Mutating a nanobody against a DnaJ domain-containing fusion protein

The target is a bacterial fusion of alkaline phosphatase and a chaperone DnaJ domain-containing protein, possibly represented here by just one domain: MLPLLFTPVTKGSGGSGGSGGSGRDLRAELPLTLEEAFHGGERVVEVAGRRVSVRIPPGVREGSVIRVPGMGGQGNPPGDLLLVVRLLPH

The starting nanobody, numbered sequentially along its chain, is: QVQLQESGGGLVQAGSSLRLACAATGSISSINDMGWYRQAPGKQRGMVAIITDSGRTRYADSVKGRFTISRDNAKNTVYLQMNSLKPEDTATYYCHADDYEEDEGELVISNYWGQGTQVTVSS

Every structure and every change in binding below is a computed prediction, and none has been checked by measurement.

1. Q: Against the reference, the best design so far, does the nanobody with Arg58 to Trp and Ile109 to Val belong under stronger binder, weaker binder or no change? A: A much weaker binder, by prediction. No reliable bound structure emerges. In the reference, CDR2's Arg58 sits near the like-charged target Arg55, while CDR3's Ile109 rests against target Pro57 and makes backbone hydrogen bonds with target Val65 and Arg67. Valine may be too short to fill that space, though the bulky tryptophan could also be responsible.

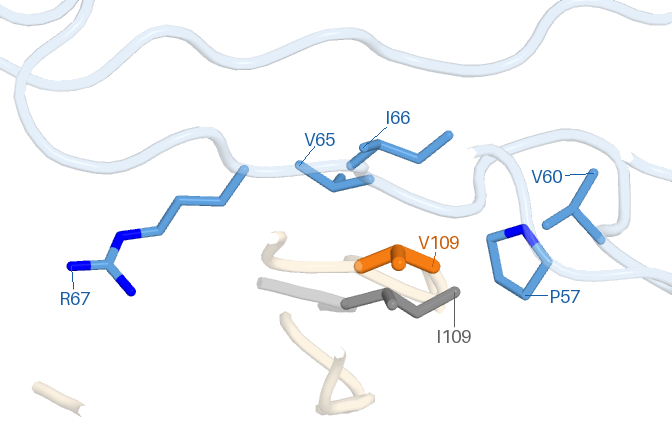
Ile109 to Val, overlaid on the reference pose near target Pro57, Val65 and Arg67, with the old side chain gray, the new one orange and target residues blue. Each close-up shows one of several predicted models, with close polar atoms joined by dashes; only those that persist from model to model count as bonds in the text.

2. Q: What affinity change is expected from Ile50 to Val, Ile109 to Asn and Asn111 to Glu? A: A large predicted decrease. The complex cannot be modelled with confidence. CDR2's Ile50 only grazes target Arg55, but CDR3's Asn111 lies against that residue and hydrogen bonds to the backbones of target Arg55 and Arg67. Glutamate lacks asparagine's side-chain hydrogen donor, and a polar residue at 109 probably suits target Pro57 poorly.

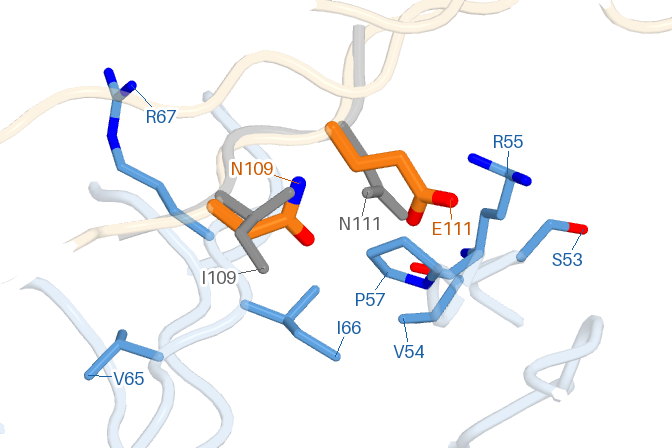
Asn111 to Glu and Ile109 to Asn, overlaid on the reference pose near target Arg55, Pro57 and Arg67.

3. Q: Do you think Ile109 to Val with Tyr112 to Gln pushes affinity up or down? A: Far down, in the prediction. The binder's placement becomes uncertain. Tyr112 of CDR3 hydrogen bonds to target Arg67 and leans on target Pro69, and glutamine has no ring to offer the proline. Val109 features in another failure, though again with a partner.

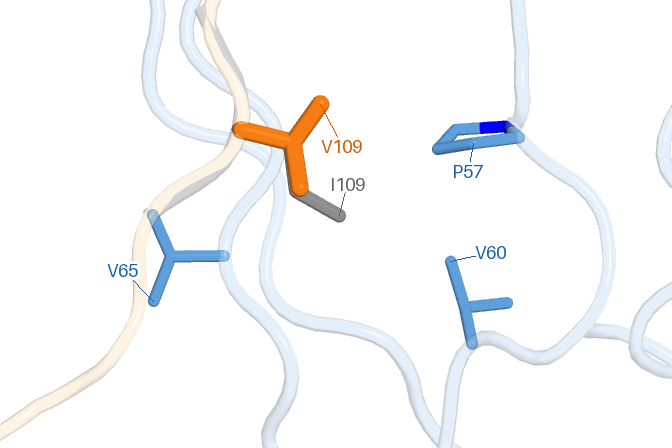
Ile109 to Val beside target Pro57, Val60 and Val65.

4. Q: Do Thr52 to Ser, Asp99 to Tyr and Ser110 to Asp improve or worsen binding? A: They are predicted to worsen it greatly. No convincing complex forms. Of the three original residues, only CDR3's Ser110 has a steady contact, a hydrogen bond to target Arg67. Aspartate might seem a natural partner for arginine, so the contacts leave this loss unexplained.

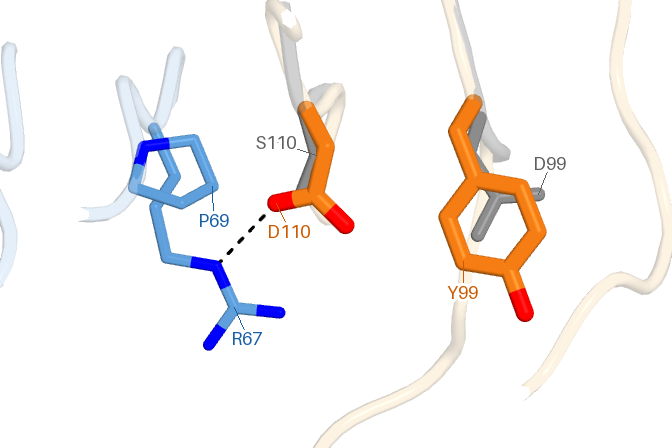
Ser110 to Asp and Asp99 to Tyr, with target Arg67 and Pro69.

5. Q: Do Asp33 to Leu, Asp98 to Asn and Leu107 to Tyr weaken the interaction? A: Yes, the modelled interaction weakens sharply. No dependable pose remains. Asp33 in CDR1 and Asp98 in CDR3 both form salt bridges with target Arg55, and removing both charges may leave that arginine without a counterion. Leu107 binds target Val65 through its backbone, which tyrosine could in principle do too.

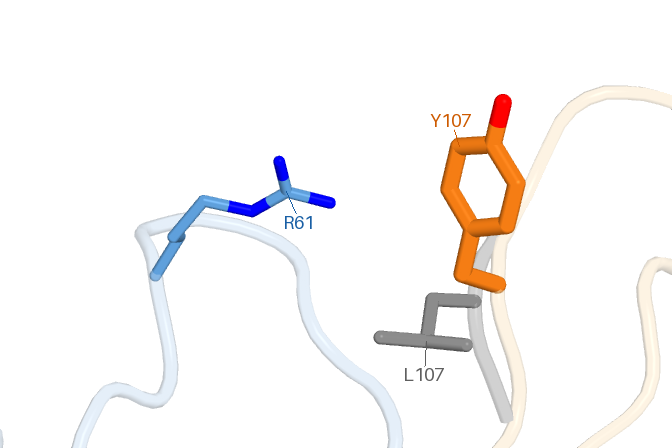
Leu107 to Tyr, overlaid on the reference pose near target Arg61.

6. Q: Would Ile50 to Leu, Leu107 to Val and Ile109 to Thr help or hurt? A: They are expected to hurt badly. The binding mode is left unresolved. Binder positions 107 and 109 pair with a target strand, backbone to backbone. Valine and threonine both suit strands, so the likelier problem is lost hydrophobic bulk against target Pro57, although no mutation is isolated.

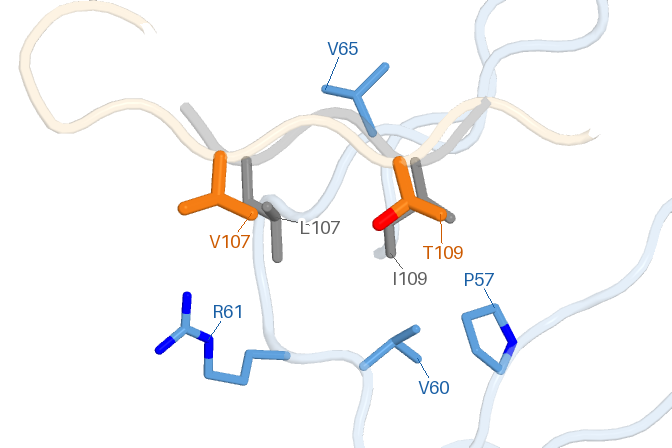
Ile109 to Thr and Leu107 to Val, overlaid on the reference pose near target Pro57, Arg61 and Val65.

7. Q: Where would you sort Ser54 to Gly with Ser110 to Trp: stronger, weaker or unchanged? A: Stronger, by prediction, and this candidate becomes the reference. Position 110 trades its hydrogen bond to target Arg67 for a broad ring lying against target Arg67 and Pro69. That plausibly outweighs losing the binder's Tyr112 hydrogen bond to target Arg67 and its Val108 contact with target Val65. Position 54 in CDR2 has no steady contact either way, but an indirect contribution remains possible.

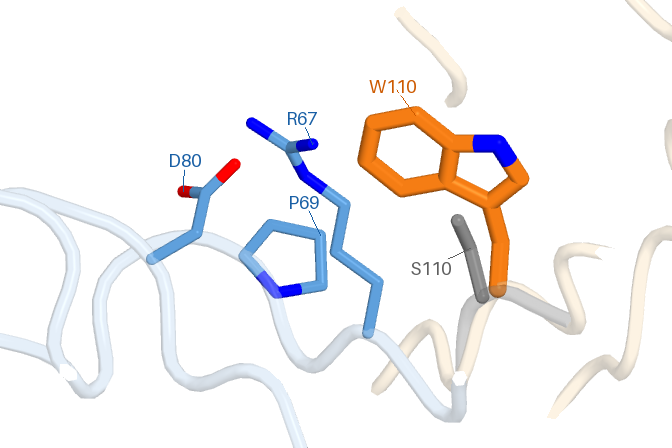
Ser110 to Trp with target Arg67, Pro69 and Asp80.

8. Q: How is affinity expected to change with Asp98 to Ile, Asp103 to Glu and Tyr112 to Phe? A: A predicted increase, and all three are carried forward. Ile98 gives up the salt bridge and merely brushes target Arg55, but binder Ile50 now settles against that arginine, and binder Asn111 shifts its contact from target Val68 to Val54. Phe112 keeps the ring on target Pro69, shedding a hydroxyl that had already lost its partner. Glu103 makes no lasting contact here. A better overall fit may explain the gain.

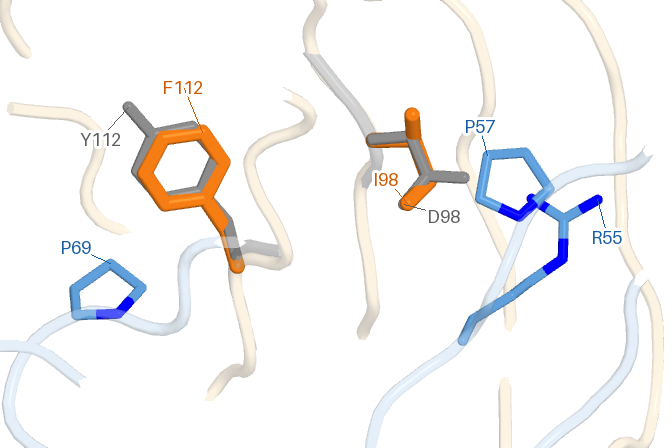
Asp98 to Ile and Tyr112 to Phe, with target Arg55, Pro57 and Pro69.

9. Q: In your view, do Glu106 to Asp, Val108 to Glu and Asn111 to Leu move affinity up or down? A: Steeply down, as computed. There is no trustworthy structure. Leucine cannot reproduce Asn111's side-chain hydrogen bond to the backbone of target Arg55, and glutamate replaces the compact valine lying against target Arg67. Glu106, which hardly reaches target Val65, seems a lesser suspect.

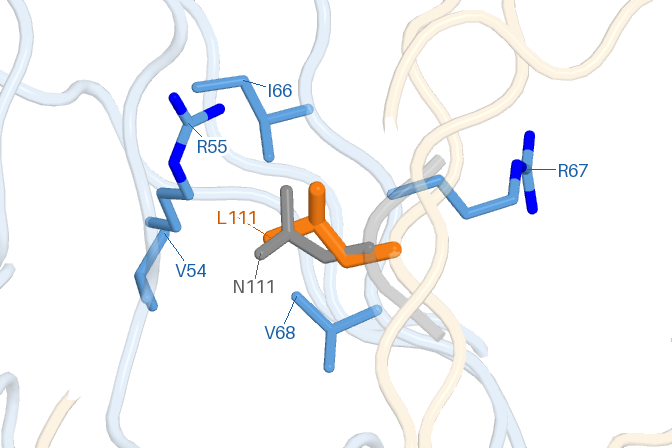
Asn111 to Leu among target Val54, Arg55 and Arg67.

10. Q: Can you tell whether Ser30 to Gly with Asp53 to Asn improves or worsens binding? A: Neither; the prediction looks neutral, and the reference stays. These CDR1 and CDR2 positions make no sustained contact with the target before or after.

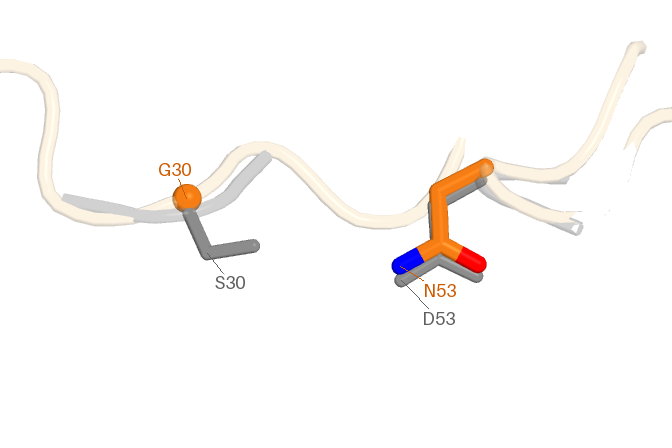
Ser30 to Gly and Asp53 to Asn, with no target residue near enough to show.

11. Q: Is the interaction weakened by Tyr100 to Phe, Glu104 to Asp and Val108 to Leu, all in CDR3? A: Yes, the predicted weakening is large. Phe100 still meets target Pro57, and position 104 stays out of steady contact. The visible change is at 108, where leucine lies against target Val65 instead of Arg67. A shorter, strand-favoring valine may fit better, but that shift hardly explains so large a loss.

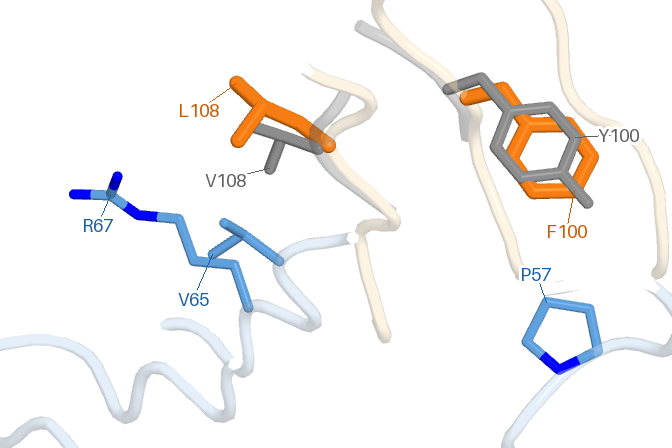
Val108 to Leu and Tyr100 to Phe, with target Pro57, Val65 and Arg67.

12. Q: Would Asp53 to Asn, Asp99 to Gln and Glu101 to Asp help or hurt the interaction? A: Help, according to the prediction, making this the new reference. None of these positions touches the target consistently, before or after, so direct contacts offer no explanation. Asn53 also appeared in neutral candidate 10, which hints at the two CDR3 mutations, perhaps acting through loop shape or charge.

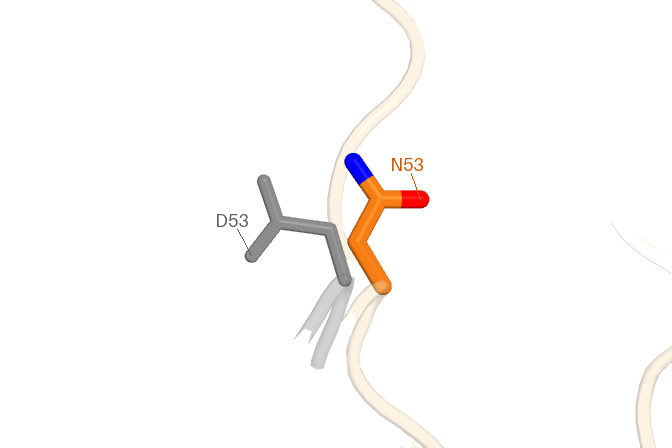
Asp53 to Asn, with no target residue within drawing range.

13. Q: Which bin fits Val108 to Pro, Trp110 to Met and Asn111 to Gln: stronger, weaker or no change? A: Far weaker, by computation. The binder finds no well-defined position. Proline may distort the CDR3 strand beside target Arg67, methionine removes the flat ring against target Arg67 and Pro69, and glutamine may overreach the backbone of target Arg55. Any of these could suffice.

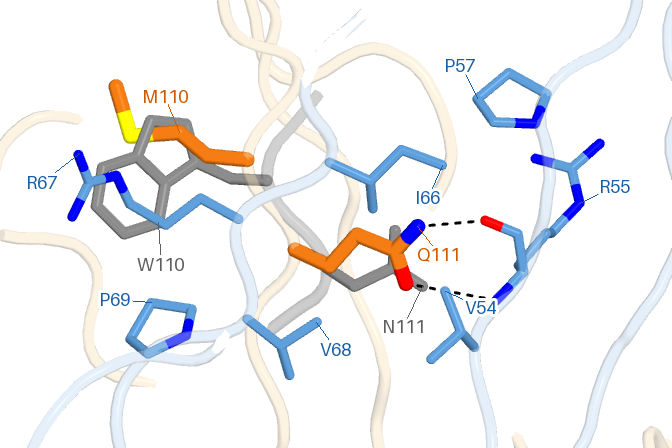
Asn111 to Gln and Trp110 to Met near target Arg55, Arg67 and Pro69.

14. Q: What change in affinity would you expect from Tyr100 to Phe, Glu106 to Asp and Leu107 to Tyr? A: None to speak of is predicted, so the reference stands. Asp106 forms a salt bridge with target Arg61, Tyr107 leans on that arginine while keeping its backbone bond to target Val65, and binder Arg58 pairs with target Glu42. Meanwhile, Phe100 leaves target Pro57, and target Arg67 loses its contact with binder Val108 and the salt bridge that Glu103 makes in the current reference. Gains and losses apparently cancel.

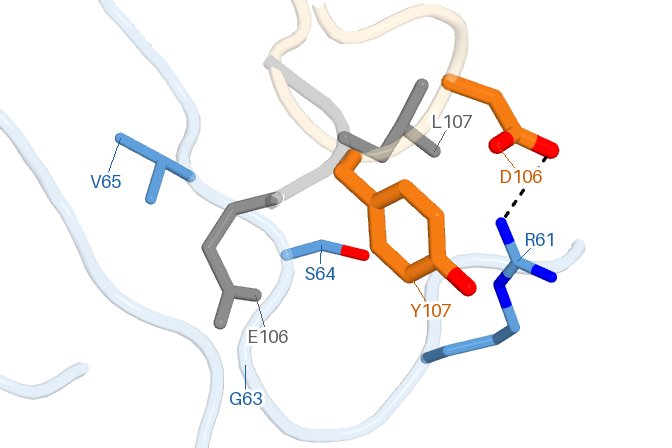
Leu107 to Tyr and Glu106 to Asp near target Arg61, Gly63 and Val65.

15. Q: Which way would you say Tyr100 to Leu, Leu107 to Asp and Phe112 to Leu push affinity? A: Neither direction, the prediction suggests, and they are not kept. Asp107 retains the backbone bond to target Val65, touches target Ser64 and forms a salt bridge with target Arg61. Binder Arg58 again pairs with target Glu42. Leu100 loses target Pro57, perhaps offsetting those gains. Leu112 still covers target Pro69, so an aromatic ring seems optional there.

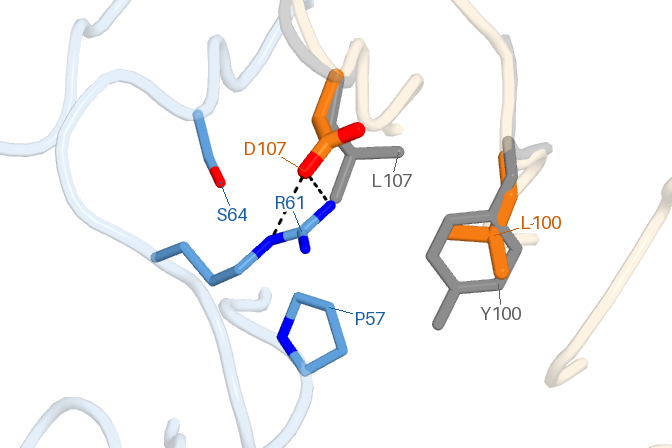
Leu107 to Asp and Tyr100 to Leu, with target Pro57, Arg61 and Ser64.

16. Q: Is binding improved or worsened by Ile109 to Trp, Asn111 to Glu and Phe112 to Tyr? A: Greatly worsened, in the model. No credible arrangement appears. The reference's Ile109 nestles against target Pro57 and Ile66, where tryptophan may be too large, and Glu111 again removes the donor for the backbone of target Arg55. Tyr112, present in earlier references, is less suspect.

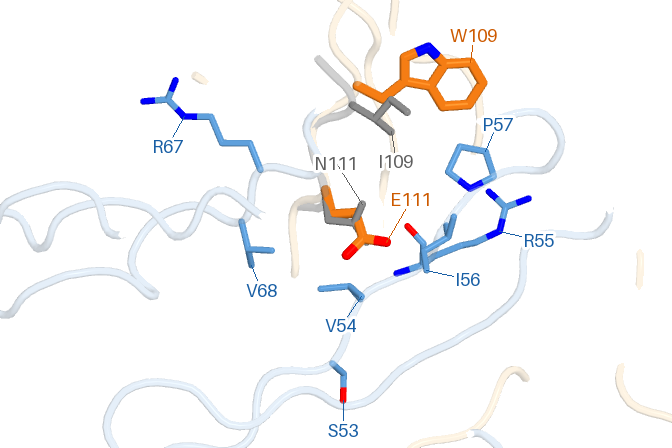
Ile109 to Trp and Asn111 to Glu, overlaid on the reference pose near target Arg55, Pro57 and Arg67.

17. Q: Do Ile98 to Asp, Gln99 to Asp and Glu103 to Asp weaken the interaction? A: Yes, it is predicted to weaken. Asp98 restores its salt bridge with target Arg55, but the shorter Asp103 loses the one with target Arg67, and binder Asn111 slips from target Val54 back to Val68. Position 99 still has no steady partner. Together with candidate 8, this suggests the Asp98 bridge is dispensable.

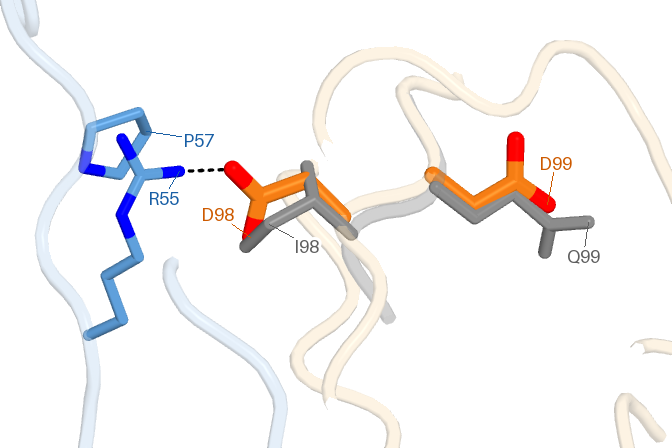
Ile98 to Asp and Gln99 to Asp, with target Arg55 and Pro57.

18. Q: Would Asp33 to Gln, Tyr100 to Lys and Ile109 to Arg help or hurt? A: Hurt, and severely, by prediction. The model cannot settle on a complex. Gln33 removes the remaining salt bridge to target Arg55. Lys100 and Arg109 put positive charges where uncharged side chains met target Pro57, probably a poor match for a nonpolar patch flanked by arginines.

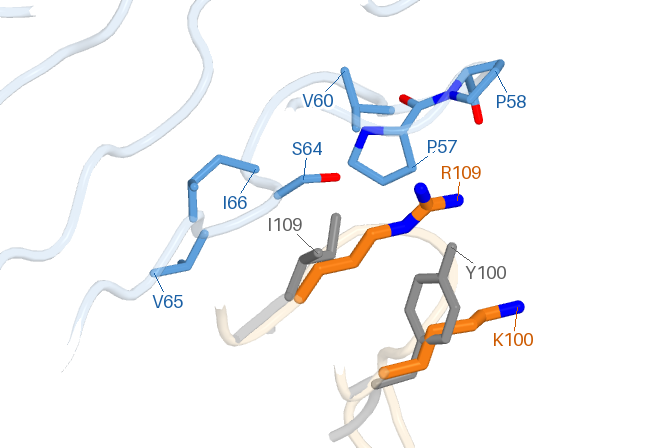
Ile109 to Arg and Tyr100 to Lys, overlaid on the reference pose near target Pro57, Val65 and Ile66.

The best design is candidate 12, which combines its mutations with those of candidates 7 and 8. It is predicted to bind far better than the start, through a confidently modelled interface: QVQLQESGGGLVQAGSSLRLACAATGSISSINDMGWYRQAPGKQRGMVAIITNGGRTRYADSVKGRFTISRDNAKNTVYLQMNSLKPEDTATYYCHAIQYDEEEGELVIWNFWGQGTQVTVSS

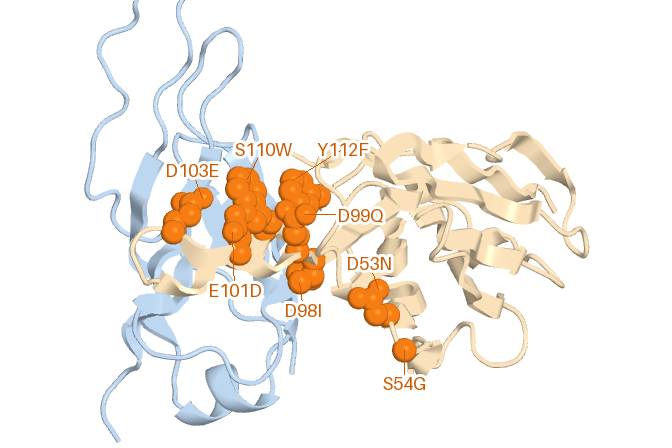
The final complex, with the target pale blue, the binder pale orange and the side chains changed from the start as orange spheres.

The predictions favor a CDR3 that pairs its backbone, at 107, 109 and 111, with target Val65 and Arg67. Along that stretch they favor compact Val108 against target Arg67, medium-sized hydrophobic Ile109 against target Pro57 and Ile66, broad Trp110 over target Arg67 and Pro69, and Asn111 bonding to the backbone of target Arg55. Position 112 suits a hydrophobic side chain, while 107 can accept varied ones.

The favored design also places Asp33, Ile50 and His96 around target Arg55 and extends Glu103 to target Arg67, with framework Tyr37 and Trp113 holding target Glu42 and Ser53. The predictions argue against replacing Val108, Ile109 or Asn111, or neutralizing Asp33: every candidate that does so fares far worse, though always alongside other mutations. They give no reason to add salt bridges at the cost of close packing.